Interviewer: A tyrosine on a short helix stands out at this site, with several binder side chains gathered around it. It belongs to an F5/8 type C domain-containing protein from an uncultured Gammaproteobacteria bacterium.

The target is: MPINKTTNAPTDKGYTKIYSNAYAFSAVKPDGSIRTWGDPSYGGIYTSGYNLALGKPATQSSNSNETDYHASQAVNGNTDGVWYNNSITHTQYEQGAWWQVDLGSKKNISQILIYNRTDCCANRLSNYQVSISDKADFSTHAYQQDFHVAPNPKKTITLDAPGKQGRYVRIQLLDENYLSLAEVQVVGIDL

The starting 64-residue minibinder is: DLDAELRKLLKFAKEEMRKAAAKGNTARFQQVANGTLETFKEELGRASEAKKLAEDLREFVKAN

The two are predicted to dock like this:
Amino acid sequence: MPINKTTNAPTDKGYTKIYSNAYAFSAVKPDGSIRTWGDPSYGGIYTSGYNLALGKPATQSSNSNETDYHASQAVNGNTDGVWYNNSITHTQYEQGAWWQVDLGSKKNISQILIYNRTDCCANRLSNYQVSISDKADFSTHAYQQDFHVAPNPKKTITLDAPGKQGRYVRIQLLDENYLSLAEVQVVGIDL
Amino acid sequence: DLDAELRKLLKFAKEEMRKAAAKGNTARFQQVANGTLETFKEELGRASEAKKLAEDLREFVKAN
């Protein structure tokens, strides 16, 4: 059976319009947020929601200097990946450099979008792991996946319906390098 | 090809620095110069042209 249009239908209220095709539904709230469900291969894997990470506390394994390129630069809403435009993060050169965000509480996550540096050096982010956890130290995880292709300029990770639940999202290099991120967006809904 | 990426970076950095100089925006000029130079320094020993490109940038800054 190639589709189930009712899989992961939203249980919350406030949707003003519902759209469908043979495989998937989309619903829209008055604030413009969109939720999709149905067959994950045909648009049913996008759950409507918002960027849960915007403005949230972020940390990273090291800072390249005291004044610039802090972890918060990846959650400020500015996806500009040109380093001298000063909206990217930057660690020191180290094995297993990481960046993470605290979403504040456990969320249902449907996508993670990673915007890379664009002025040069994209391949510094070519061997990395993305994890979702309820623990700030990532001693356990609800999701963990390795990636071996640098985002150019962005990587969209779409999680299988109904999504993955967690409070923290981490990006961690699997090699020795600098870690730089222009923006990380975590799309999902409150629980 | 990391050397090609650094050559491209230098080209676009020079364009931005020329624009800043034309507007008298010294802070922007120096911001672009410093960030670009820092990238070349980070790639010393990993990109064969990094030293040459850094020197090219320094000469450009001196001339402008």
């Amino acid at each position: 059976m190639p589709i189930n249009k009712t899989t992961n239908a939203p249980t919350d209220k406030g949707y003003t319009k519902i759209y469908s095709n043979a495989y998937a539904f989309s619903a829209v709230k008055p604030d413009g947020s969109i939720r999709t469900w149905g067959d994950p291969s045909y648009g049913g894997i996008y759950t409507s929601g918002y960027n849960l990470a915007l403005g949230k506390p972020a940390t990273q394994s090291s800072n390249s200097n005291e004044t610039d390129y802090h972890a918060s630069q990846a959650v400020n809403g500015n996806t500009d990946g040109v380093w001298y435009n000063n909206s990217i993060t930057h660690t020191q050169y180290e094995q297993g450099a990481w960046w993470q965000v605290d979403l504040g509480s456990k969320k249902n996550i449907s996508q993670i979008l990673i915007y890379n540096r664009t002025d040069c050096c994209a391949n510094r982010l070519s061997n990395y792991q993305v994890s979702i956890s309820d623990k700030a130290d990532f001693s356990t995880h609800a999701y963990q996946q390795d990636f071996h292709v640098a985002p150019n300029p962005k990587k969209t990770i779409t999680l299988d319906a109904p999504g993955k639940q967690g409070r923290y999202v981490r990006i961690q290099l699997l090699d020795e390098n600098y870690l730089s991120l222009a923006e990380v967006q975590v799309v999902g809904i409150d629980l | 090809d990391l050397d090609a990426e650094l050559r491209k970076l230098l080209k676009f950095a020079k364009e931005e620095m020329r624009k800043a100089a034309a507007k008298g925006n010294t802070a922007r000029f120096q911001q672009v110069a410093n960030g670009t130079l820092e990238t070349f320094k980070e790639e010393l020993g990993r990109a064969s042209e990094a030293k040459k490109l850094a020197e090219d940038l320094r000469e450009f800054v001196k001339a402008n």

How do they meet?

Designer: Every structure and outcome here is a computed prediction, with nothing measured. The binder's first two helices lie against that tyrosine, the target's Tyr84, and reach its Arg117 and Arg124. Residues numbered below 64 are the binder's unless I say otherwise, and the rest are the target's. Each step starts from the baseline, the best design so far.

Interviewer: Characterise the outcome of F12M with E38Q.

Designer: Predicted binding improves, making this the baseline. On the first helix, Phe12 only grazes Tyr84, whereas flexible Met12 rests against Asp119. On the second, residue 38 brushes Trp83 before and after losing its charge. The credit can't be divided.

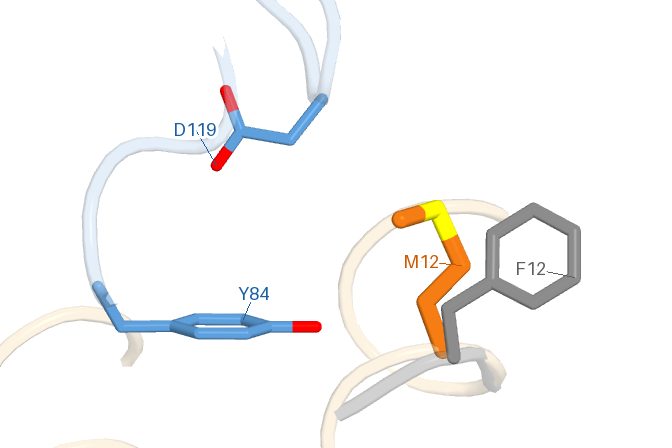
F12M beside the target's Tyr84 and Asp119, with the old side chain gray, the new one orange and target residues blue. These views use one predicted model apiece and draw its polar contacts as dashes; the text goes by what most predictions agree on, which may be fewer bonds.

Interviewer: How is binding affected by A13G, G35E and R46K?

Designer: Very negatively, in the prediction: no reliable pose emerges, so the baseline stays. Ala13 skims Tyr84, Gly35 has a backbone hydrogen bond to Trp83, and the loop's Arg46 bonds to Asn177 despite Arg124's like charge nearby. A new glycine may loosen the first helix, and glutamate may sit badly among aromatic rings.

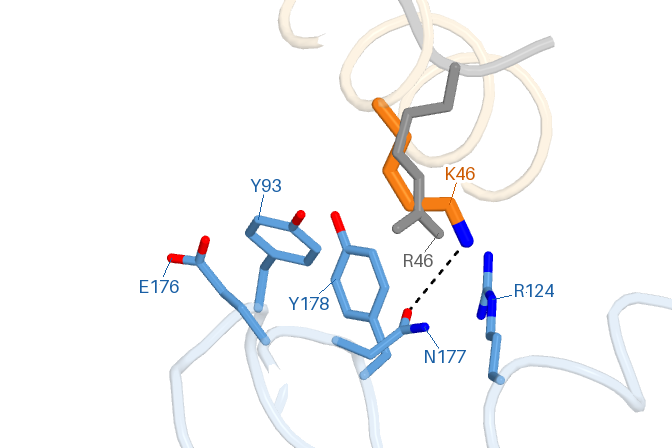
R46K with the target's Tyr93, Arg124, Glu176, Asn177 and Tyr178.

Interviewer: How would V32L and R46W change engagement with the target?

Designer: They weaken predicted engagement sharply, leaving no dependable pose, and are dropped. Val32 sits against Tyr84, where leucine may be too long. Tryptophan at 46 may not reproduce arginine's bond to Asn177.

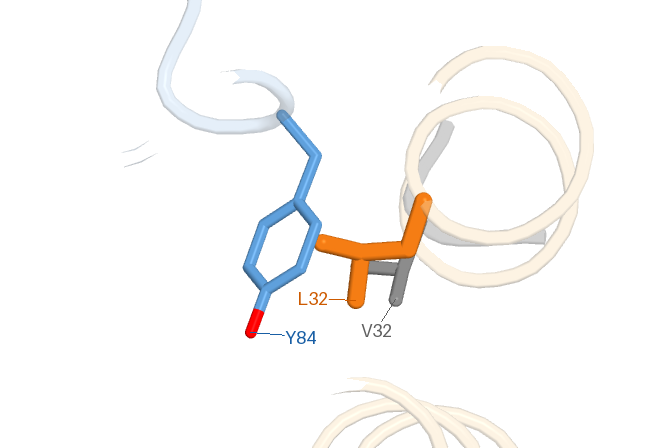
V32L by the target's Tyr84, overlaid on the earlier pose.

Interviewer: Is the D3N, G35F variant expected to keep, gain or lose binding?

Designer: It is likely to gain, and becomes the baseline. Residue 3 has no lasting contact either way. Phe35 keeps the backbone bond to Trp83 and adds packing against Asp68, Tyr69, Trp83, Tyr84 and Asn86. Gln38 now lies against Tyr69 and hydrogen-bonds to it and Ser64. Filling the space beside glycine plausibly helps, though that change isn't isolated.

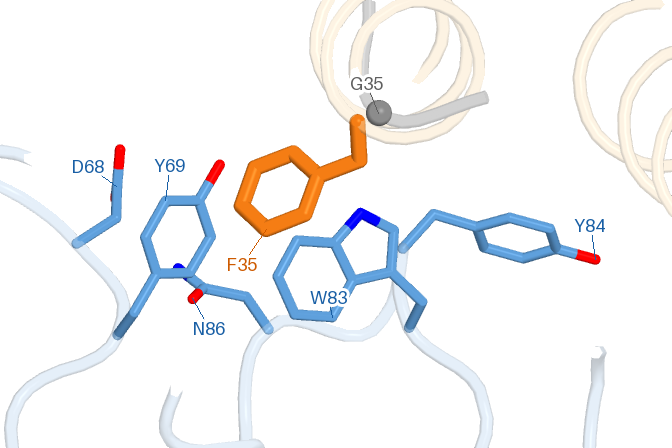
G35F among the target's Asp68, Tyr69, Trp83, Tyr84 and Asn86.

Interviewer: If Q30K, F35M and E49D were made, would binding suffer?

Designer: No, predicted binding improves, and all three join the baseline. Residues 30 and 49 make no persistent contact. Met35 retains phenylalanine's contacts except Asp68. Leu6 gains packing on Cys120, while Gln38 loses its packing on Tyr69 but keeps its hydrogen bonds. Methionine may fit the rings more easily, but the contacts don't settle why this wins.

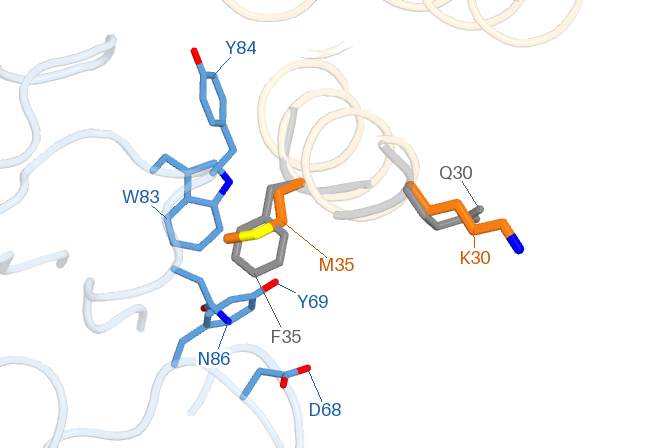
F35M and Q30K, with the target's Asp68, Tyr69, Trp83, Tyr84 and Asn86.

Interviewer: What is the outcome of M12F with V32R?

Designer: Badly impaired binding is predicted, so neither is kept. Met12 only brushes Tyr84 and Asp119 in the baseline. Phe12 and Arg32 both press on Tyr84, but the binder shifts. Leu6 leaves Cys120, Glu16 leaves Tyr84, and Arg28 loses its bond to that tyrosine's backbone. This suggests crowding around the ring.

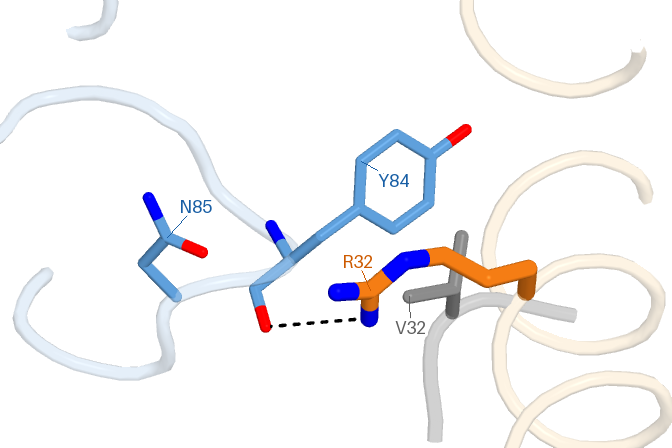
V32R beside the target's Tyr84 and Asn85.

Interviewer: What do L9W and M35R do to binding?

Designer: They cut it steeply in the model and are discarded. Trp9 keeps leucine's contacts with Asp119 and Cys120 but trades Tyr84 for Trp83 and Arg117. Arg35 loses Tyr84, Asn86 and the bond to Trp83, and brings positive charge near Arg117. Hydrogen bonds from Arg28 to Asn85, Gln31 to Tyr84 and Thr39 to Arg117 also go. Bulk and repulsion may both contribute.

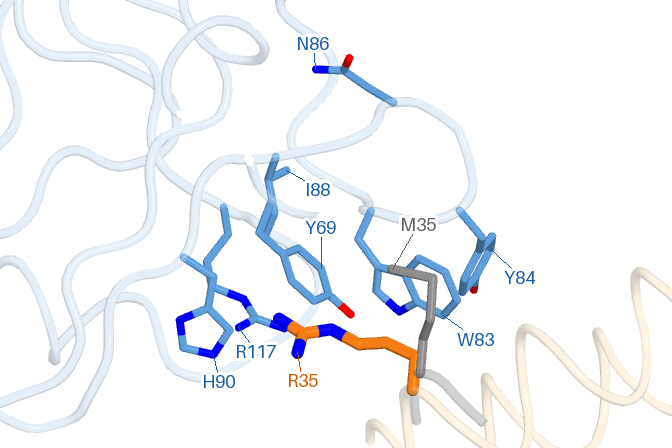
M35R with the target's Tyr69, Trp83, Tyr84, Asn86, Ile88, His90 and Arg117.

Interviewer: How would E5V and T39D alter engagement?

Designer: Predicted engagement is much weaker, with no trustworthy pose, so the baseline holds. Valine can't make Glu5's side-chain bond to the Cys121 backbone. Thr39 hydrogen-bonds to Arg117, and although aspartate offers a matching charge, this pair still fares poorly.

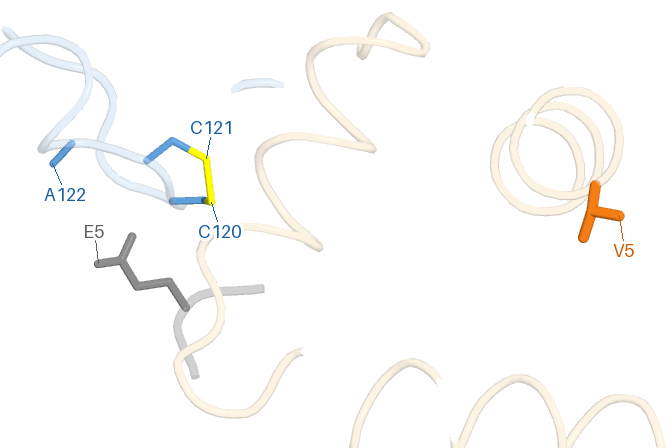
E5V near the target's Cys120, Cys121 and Ala122, overlaid on the earlier pose.

Interviewer: Should M35G, Q38E and S48P keep, gain or lose binding?

Designer: They are likely to lose a great deal, and aren't adopted. Gly35 and Glu38 merely graze Trp83. Methionine's packing and glutamine's bonds to Ser64 and Tyr69 disappear, and Leu9 slips off Tyr84. Loop residue 48 stays clear of the target. The emptied aromatic patch is a plausible cause.

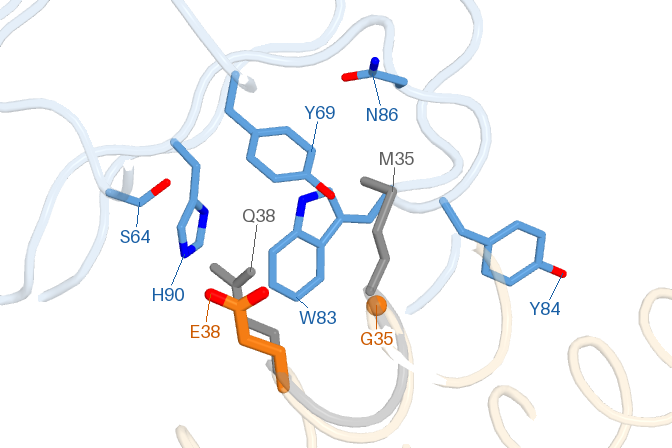
M35G and Q38E with the target's Ser64, Tyr69, Trp83, Tyr84, Asn86 and His90.

Interviewer: Would binding suffer with R28K and E43P?

Designer: Yes, severely in the prediction, which finds no settled pose, so both are dropped. Arg28 bonds to Asn85 and the Tyr84 backbone, a span lysine may not manage. Proline removes Glu43's salt bridge to Arg124 and could disrupt the second helix.

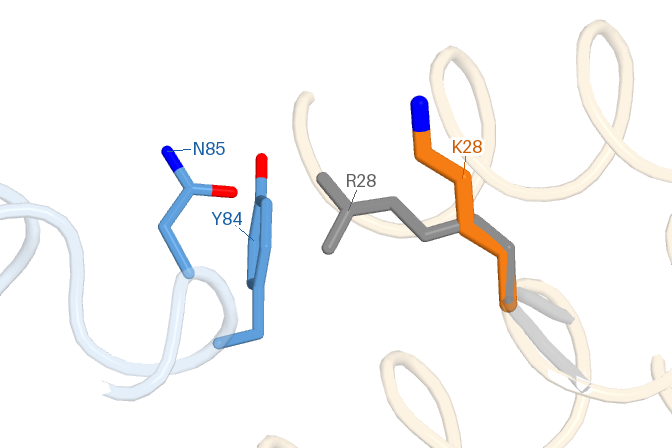
R28K near the target's Tyr84 and Asn85, overlaid on the earlier pose.

Interviewer: Characterise E5V, R28Q and M35L together.

Designer: Predicted binding is heavily impaired, the placement is uncertain, and nothing carries forward. Valine gives up the Cys121 bond, and glutamine has less reach toward Asn85 than arginine. Leucine is hydrophobic like Met35 but branched, and its own fit can't be judged in this company.

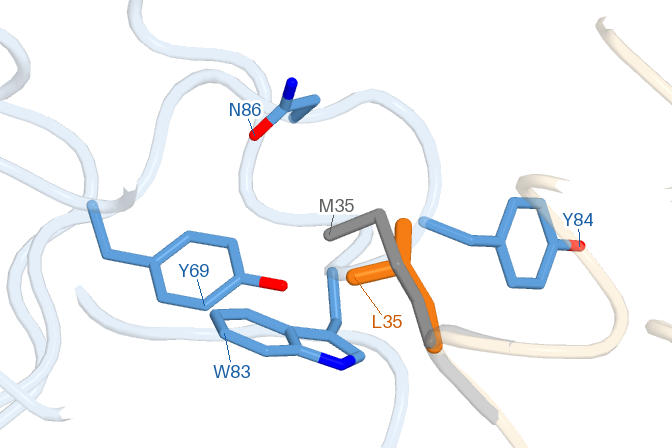
M35L among the target's Tyr69, Trp83, Tyr84 and Asn86, overlaid on the earlier pose.

Interviewer: How does binding respond to E5Y, L9M and E43K?

Designer: Very poorly, by prediction. No convincing pose forms, and the baseline stands. Tyrosine replaces the carboxylate that bonds to Cys121, and methionine reshapes Leu9's fit against Tyr84, Asp119 and Cys120. Lys43 would face Arg124 with a like charge, probably turning attraction into repulsion.

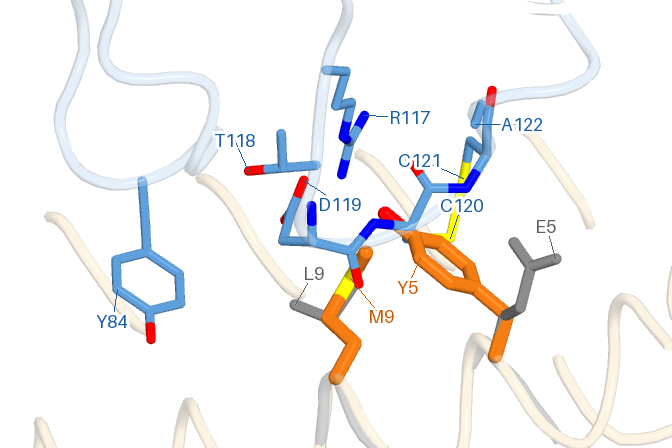
E5Y and L9M with the target's Tyr84 and Arg117 through Ala122, overlaid on the earlier pose.

Interviewer: What would E5M and R28Y do to engagement?

Designer: They greatly weaken it in the model, with no secure pose, and are set aside. Methionine has roughly glutamate's length but is a poor hydrogen-bond partner for Cys121. A rigid tyrosine seems unlikely to copy Arg28's bonds to Tyr84 and Asn85.

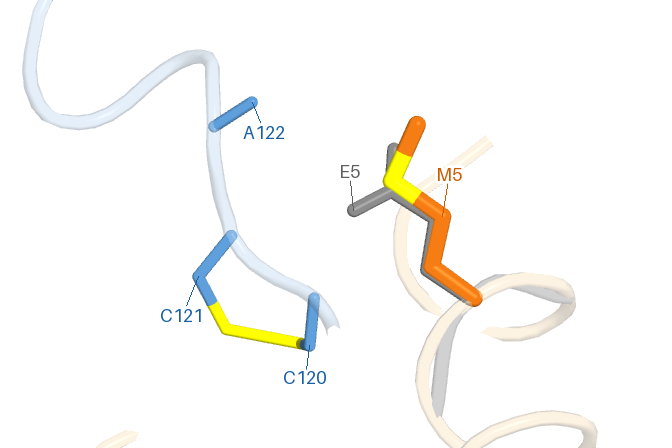
E5M near the target's Cys120, Cys121 and Ala122, overlaid on the earlier pose.

Interviewer: Is E16V with R28N expected to keep, gain or lose binding?

Designer: A large loss is likely, so the baseline remains. Glu16 lies against Tyr84 and Arg28 bonds to it and Asn85, but neither shorter replacement holds any contact. The binder moves, and Leu6 leaves Cys120. Reach may matter on this side of the tyrosine.

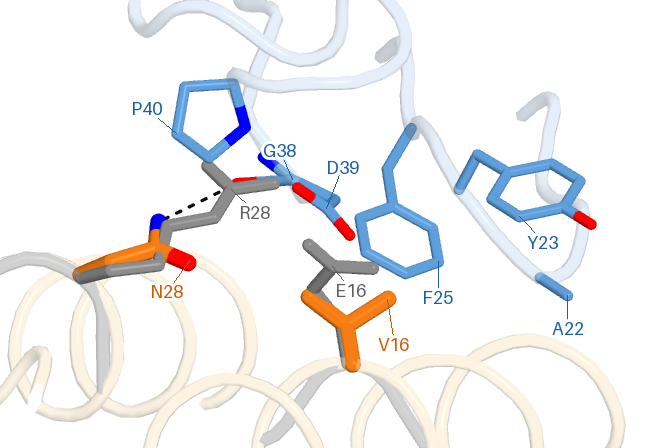
E16V and R28N with the target's Ala22, Tyr23, Phe25, Gly38, Asp39 and Pro40, the old binder overlaid on the new pose.

Interviewer: If L9M, Q38N and E43A were made, would binding suffer?

Designer: Yes, predicted binding falls far, without a credible pose, and they are rejected. Asparagine keeps Gln38's amide but may fall short of Ser64 and Tyr69. Alanine can't form the Arg124 salt bridge, and Met9's effect on packing can't be separated out.

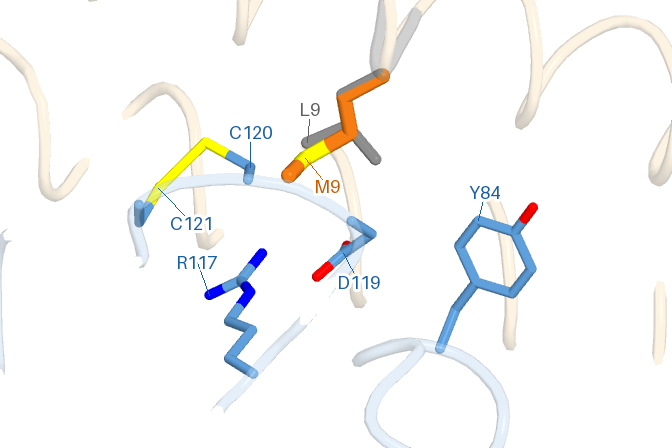
L9M with the target's Tyr84, Arg117, Asp119, Cys120 and Cys121, overlaid on the earlier pose.

Interviewer: What outcome follows E5I with E42V?

Designer: Greatly impaired binding is predicted, with no clear pose, so neither stays. Glu42 hydrogen-bonds to His90, pairs with Arg124 and rests on Tyr178. Valine could at best supply some packing, and isoleucine can't replace Glu5's bond to Cys121.

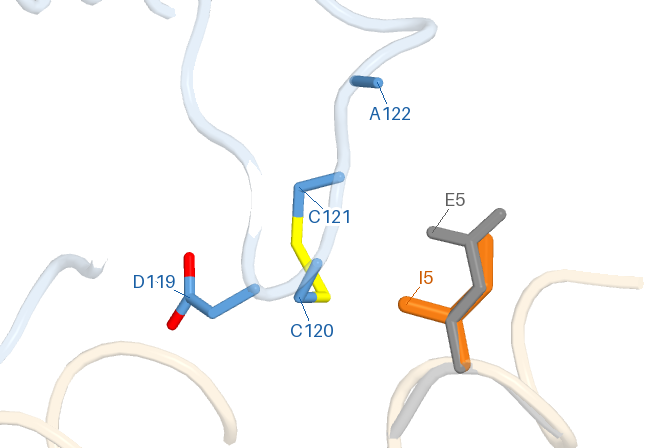
E5I near the target's Asp119 through Ala122, overlaid on the earlier pose.

Interviewer: How is binding affected by E16D, Q38H and E43Q?

Designer: Very negatively in the model, which can't place the binder reliably, so the baseline is unchanged. Aspartate shortens the reach to Tyr84, histidine alters the bonding geometry toward Ser64 and Tyr69, and glutamine removes the charge facing Arg124. Even modest changes may add up.

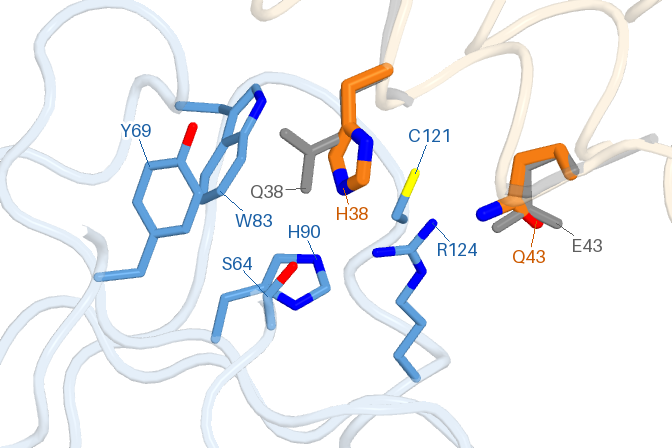
Q38H and E43Q with the target's Ser64, Tyr69, Trp83, His90, Cys121 and Arg124, overlaid on the earlier pose.

Interviewer: How would T39V and E43N change engagement?

Designer: They weaken predicted engagement drastically, give no firm pose, and are dropped. Valine has threonine's shape without the hydroxyl to bond with Arg117, and neutral asparagine can't make a salt bridge to Arg124.

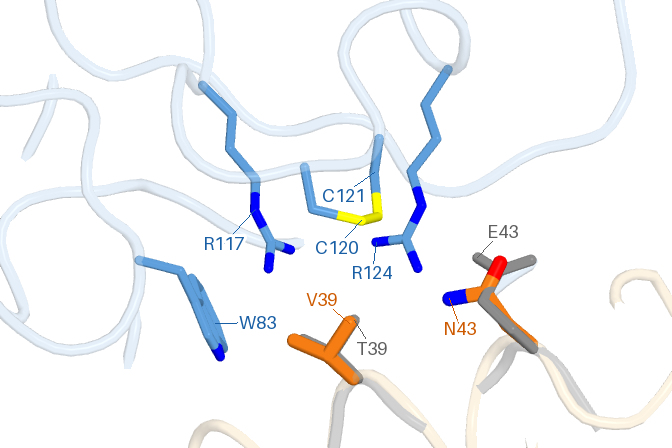
T39V and E43N with the target's Trp83, Arg117, Cys120, Cys121 and Arg124, overlaid on the earlier pose.

Interviewer: Which design is best overall?

Designer: The one from the fifth step, carrying D3N, F12M, Q30K, G35M, E38Q and E49D. Its predicted binding is far better than the start's, and its interface is modelled with confidence.

Its sequence is: DLNAELRKLLKMAKEEMRKAAAKGNTARFKQVANMTLQTFKEELGRASDAKKLAEDLREFVKAN

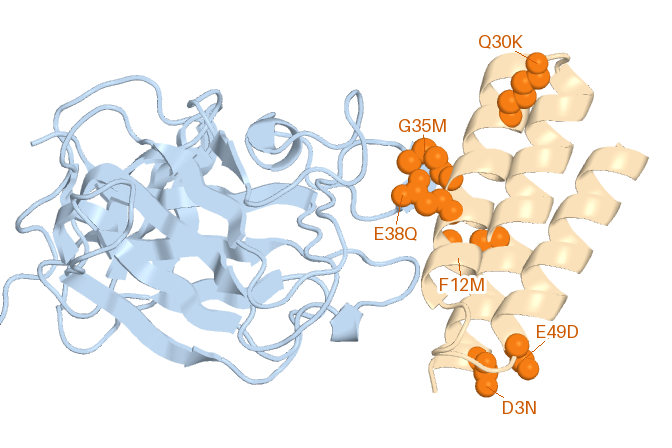
The final complex, with the target pale blue, the binder pale orange and side chains that differ from the start as orange spheres.

Interviewer: What does this target want from a binder?

Designer: The predictions favor methionine at 35, or phenylalanine in an earlier design, against the target's Tyr69, Trp83 and Tyr84. They favor Leu9, Glu16 and a compact Val32 around Tyr84, with Leu6 on Cys120 and Met12 near Asp119.

Around that packing they favor well-matched polar partners: Glu5 for the Cys121 backbone, Arg28 and Gln31 for the Tyr84 backbone, Gln38 for Ser64 and Tyr69, Thr39 for Arg117, Glu42 and Glu43 for Arg124, and Arg46 for Asn177.

They disfavor crowding Tyr84, emptying or charging position 35, shortening Arg28, and removing the acids at 5, 42 and 43. Since the changes come in groups, each preference for a single position remains an inference.